The binder covers a patch of PduA, a propanediol utilization protein from Vibrio, where a partly hydrophobic helix face lies beside the exposed edge of a beta sheet. All structures and binding outcomes here are computed predictions, not measurements.

Target sequence: MSVQSLGMIETVGLTAAIEAADAAIKSANIVLIGYELTKSNGVITVKFEGETSAVNTAISAGCAAVSRIGEVYSHKVVSRSDNETSDASYADDDVTLLV

Starting binder: SKRRVFMSLKELAEALAEAMKEDGEEIATAAVRIMIRNLADQFDVDLEATIEQLKAMRPTTPDLSRAVSILIEAFEDEKEKRAA

The binder's first two helices meet the target helix running from L14 to I25, while its opening loop follows the target strand around Y35. Every swap alters the binder, and each step is compared with the running best, initially the starting design.

## Step 1

Problem: What does K2P/F6L/F43H/T50V do across the loops and helix 3?

Solution: It ranks better and becomes the running best. Where F43 rested against target I33, H43 hydrogen-bonds to the target's L32 backbone. The smaller L6 makes less contact than F6, and neither P2 nor V50 holds a contact. The pose shifts, bringing binder M7 against target I44 and binder L39 against target L32. No swap can be credited alone.

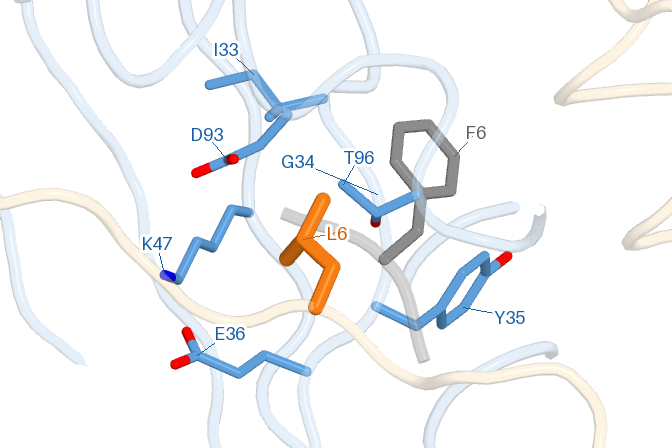
F6L beside target I33, G34 and Y35, with the old side chain gray, the new one orange and target residues blue. The close-ups each come from a single predicted structure, whose polar contacts are dashed; only those that persist from model to model count as bonds in the text.

## Step 2

Problem: How does R3Y/E11W/A31L/N38R fare?

Solution: It ranks far worse, and the binder cannot be placed reliably. Beforehand, on helix 2, A31 fits against target T15 and I18, and N38 hydrogen-bonds to target D22; on helix 1, E11 meets target L37. Larger side chains may crowd these sites, though their effects cannot be separated.

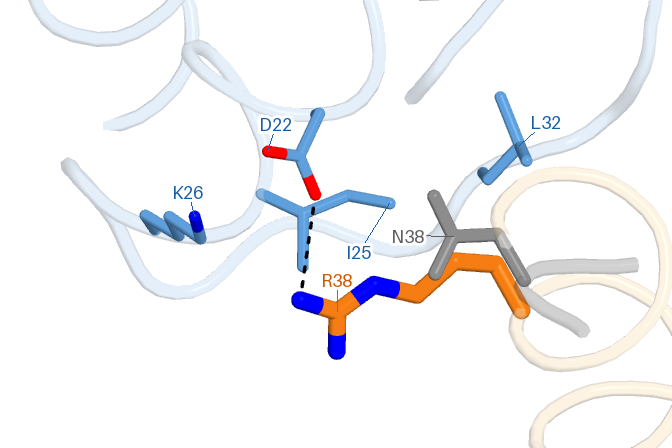
N38R near target D22, I25 and K26.

## Step 3

Problem: What comes of R3F, an aromatic swap in the opening loop?

Solution: The ranking hardly moves. R3 has no lasting partner, whereas F3 leans on target I33, but the added hydrophobic contact brings no clear benefit.

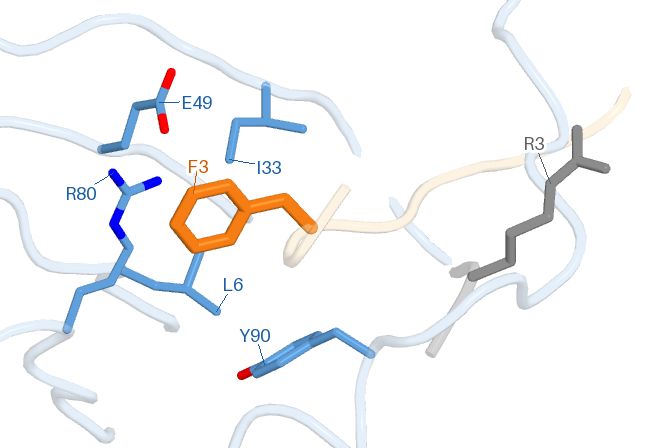
R3F near target I33, R80 and Y90, with the old binder overlaid on the new pose.

## Step 4

Problem: Does S1H, at the binder's tip, matter?

Solution: The design ranks worse. Neither serine nor histidine keeps a contact with the target, so the contacts leave this drop unexplained.

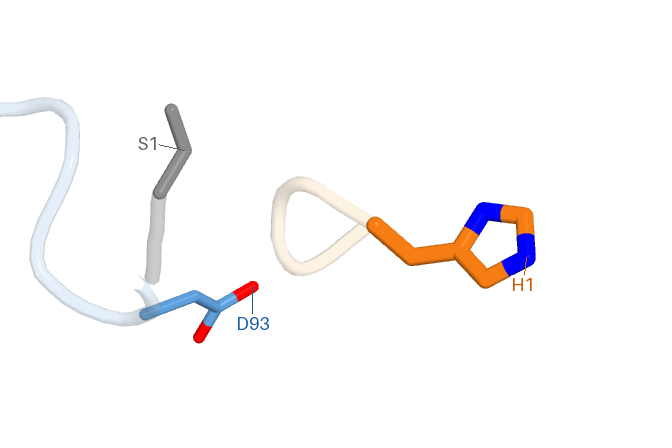
S1H near target D93, with the old binder overlaid on the new pose.

## Step 5

Problem: What if L6Q makes the opening loop more polar?

Solution: It ranks about the same. Leucine grazes target I33 and Y35, while glutamine settles against target T96. Binder H43 and F75 also reach target V95 and L97, respectively, without evident gain.

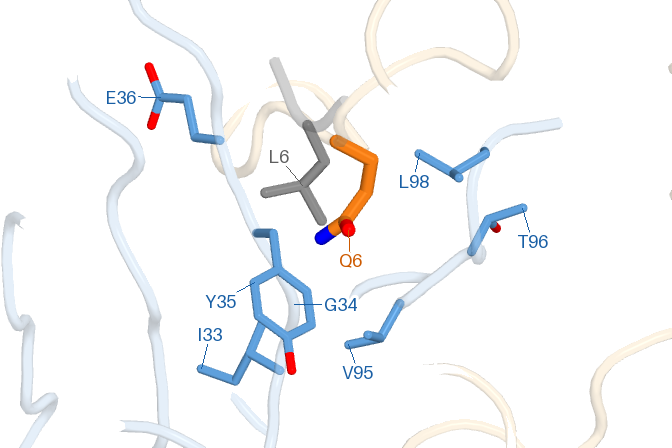
L6Q among target I33, Y35 and T96.

## Step 6

Problem: How does a positive charge from V5K affect the same loop?

Solution: The rank is essentially unchanged. Lysine could in principle pair with target E36, but like valine it only brushes that residue.

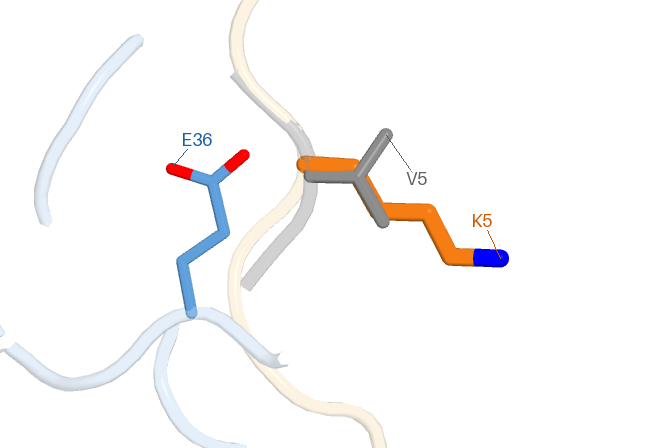
V5K beside target E36.

## Step 7

Problem: What follows from R4E/L12I/L16I/A31T?

Solution: This combination ranks worse, and the pose moves. E4 loses arginine's faint contacts with target E36 and K47. On helix 1, I12 only skims target L14, which L12 meets firmly, and position 16 stays marginal. T31 retains alanine's partners. A looser fit at target L14 is one possible cause.

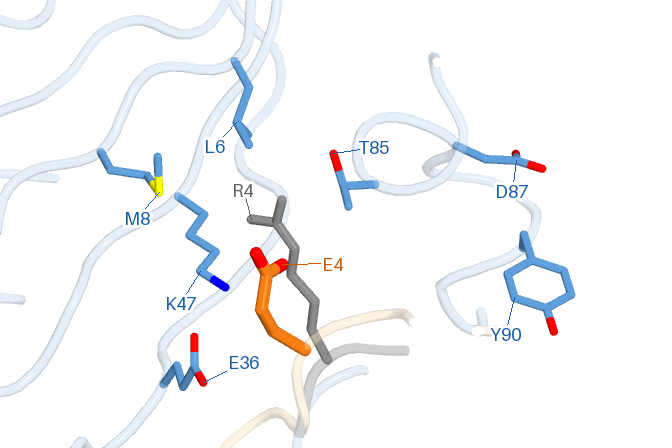
R4E near target E36, K47 and D87.

## Step 8

Problem: What does removing a loop charge with R4Q do?

Solution: It ranks level with the running best. The pose shifts and the light contacts with target E36 and K47 disappear, suggesting that they contribute little.

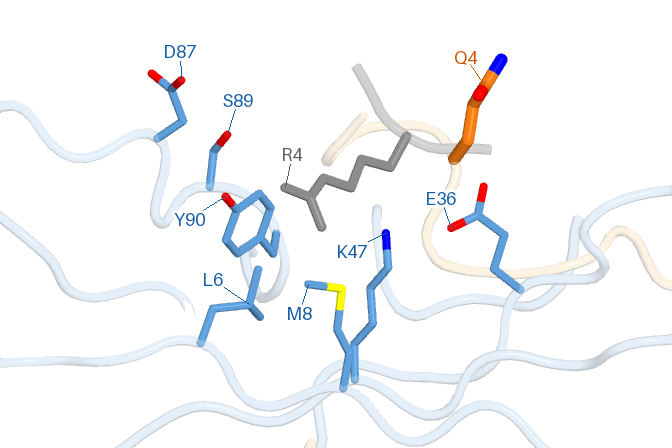
R4Q near target E36, K47 and Y90.

## Step 9

Problem: Where does S1T/L9N/L39F/V50L land?

Solution: It ranks worse. Binder positions 1, 9 and 50 lack stable target contacts before and after. On helix 2, L39 touches target L32 and Y35, but F39 keeps only L32. Although binder Q42 gains a hydrogen bond to the target's I30 backbone, the ring may fit poorly, or the other swaps may disturb the binder's fold.

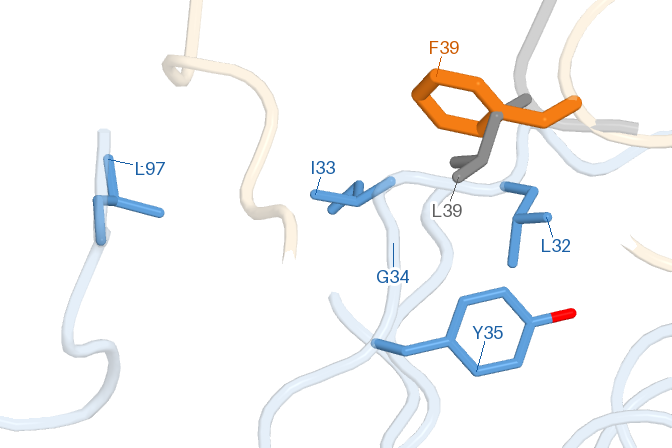
L39F beside target L32 and Y35.

## Step 10

Problem: How does the opening loop take L6H?

Solution: The design ranks much as before. Histidine trades glancing contacts with target I33 and Y35 for closer ones with target D94 and T96, including a hydrogen bond to the D94 backbone. As with L6Q, reaching the target's tail earns no clear advantage.

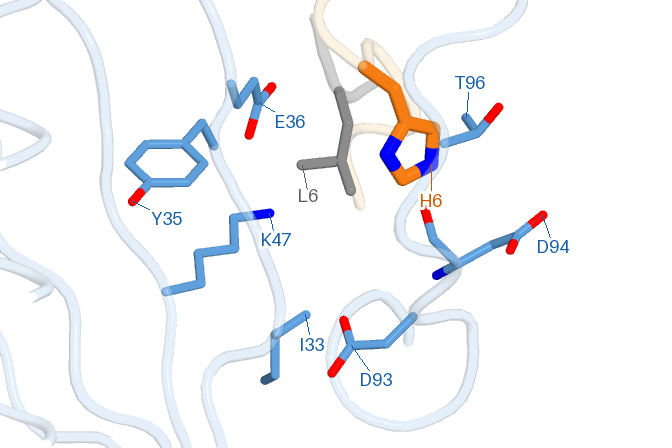
L6H near target Y35, D94 and T96.

## Step 11

Problem: What happens with M35Y in helix 2?

Solution: The tyrosine version ranks worse. It still meets target I18 and Y35, but the pose changes: binder M7 loses target I44, and binder L39 loses target L32 and Y35. Flexible methionine probably fits between the target's helix and strand in a way the rigid ring cannot.

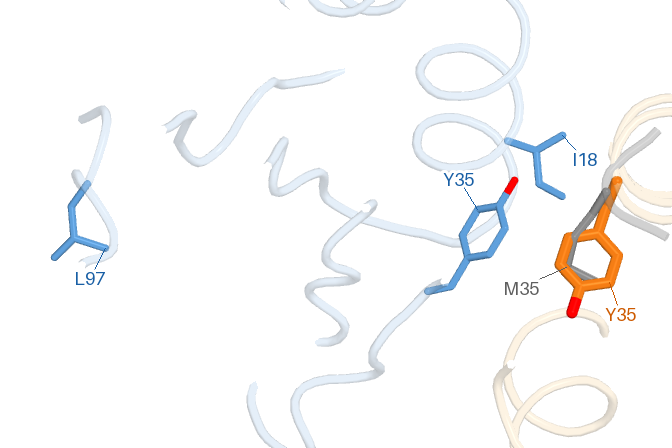
Binder swap M35Y beside target I18 and Y35.

## Step 12

Problem: What does a small amide, from V5N, do in the opening loop?

Solution: It ranks better and is carried forward as the running best. Asparagine sits against target E36, which valine only grazes. In the shifted pose, binder P2 meets target I33 and hydrogen-bonds through its backbone to target K47, while binder L6 rests on target Y35. Asparagine may allow a loop shape that follows the sheet more closely.

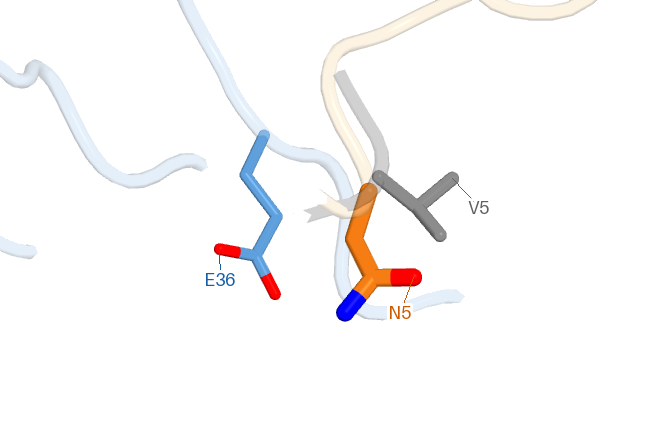
V5N beside target E36.

## Step 13

Problem: How does R3D/M7L/A15G/Q53L compare?

Solution: It ranks far worse. L7 stays against the strand but lacks M7's backbone hydrogen bond to target Y35. D3 loses target D93 and T96, G15 nearly lets go of target L14, and L53 loses a faint touch on target V99. The pose shifts, undoing the recent gains at binder P2 and N5. Disrupted strand pairing or glycine destabilizing helix 1 could each contribute.

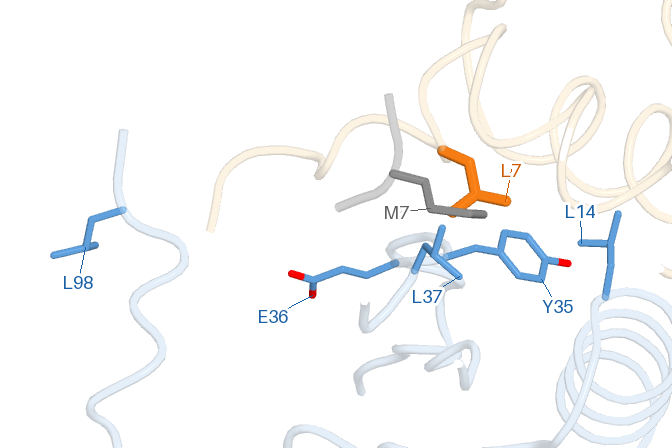
M7L among target Y35, E36 and L37.

## Step 14

Problem: Does R3K, which keeps the loop's charge, make a difference?

Solution: The ranking holds about steady. Arginine's contact with target D93 and hydrogen bond to target T96 give way to a light touch on target I33, which binder L6 now also meets. Those tail contacts appear replaceable.

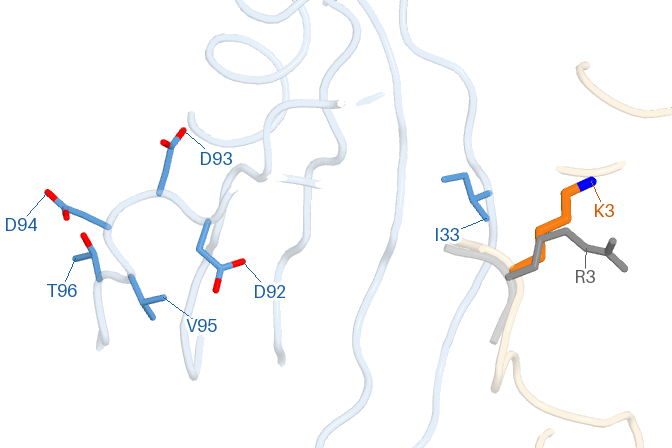
R3K near target I33, D93 and T96.

## Step 15

Problem: What is the effect of P2Y/M7Y/R37H/Q53W?

Solution: The result ranks far worse. Y2 loses proline's contacts, and Y7 gives up the backbone bond to target Y35, merely grazing target T96. As the pose shifts, binder N5 and L6 lose their strand contacts too. H37 and W53 shed only faint contacts, so displacement of the loop by the tyrosines is a plausible, unisolated cause.

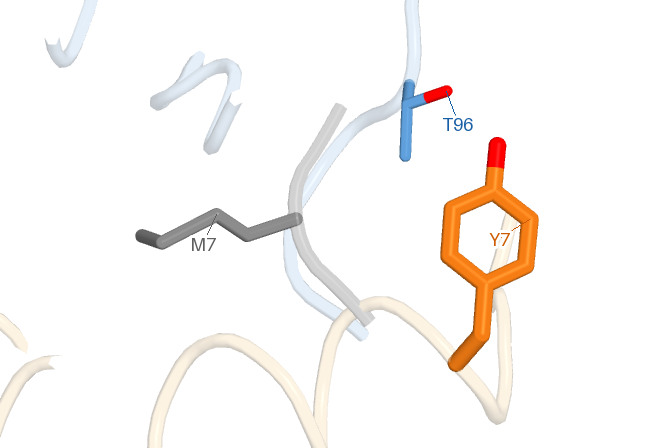
M7Y near target T96, with the old binder overlaid on the new pose.

## Step 16

Problem: What does the conservative loop swap R4K change?

Solution: It ranks about the same. Lysine, like arginine, only brushes target E36 and K47, consistent with a peripheral position.

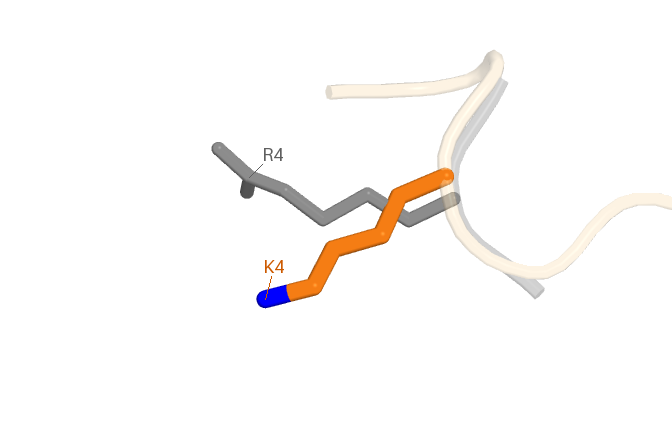
R4K, with no target residue near enough to draw.

## What the target wants

The overall best comes from step 12, carries K2P/V5N/F6L/F43H/T50V, and ranks far better than the start, with a confidently predicted interface.

Final binder: SPRRNLMSLKELAEALAEAMKEDGEEIATAAVRIMIRNLADQHDVDLEAVIEQLKAMRPTTPDLSRAVSILIEAFEDEKEKRAA

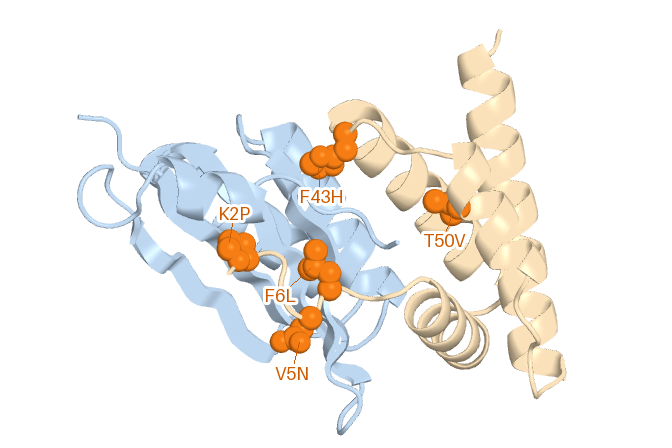
The final complex, with the target pale blue, the binder pale orange and side chains that differ from the start as orange spheres.

The predictions favor a loop lying close along the target's sheet, with binder P2 at target I33 and K47, N5 at target E36, and M7 pairing its backbone with target Y35. Among the retained swaps, only V5N shows its benefit in isolation.

On the helices, the favored design uses small or flexible hydrophobic side chains: binder L12 and A15 at target L14, A31 and M35 at target I18 with I34 alongside, and L39 at target L32. Polar groups border these, with hydrogen bonds from binder D23 to target T15, N38 to target D22, and Q42 and H43 to the target's backbone around L32.

Binder positions 3, 4 and 6 tolerate the single swaps tried, and extra contacts with the target's tail bring no clear predicted gain. The predictions argue against tyrosine at binder position 35 and, for unclear reasons, histidine at 1. More tentatively, since those swaps come in groups, they disfavor aromatic rings at 2, 7, 11 and 39, added bulk at 31 and 38, and looser packing around target L14.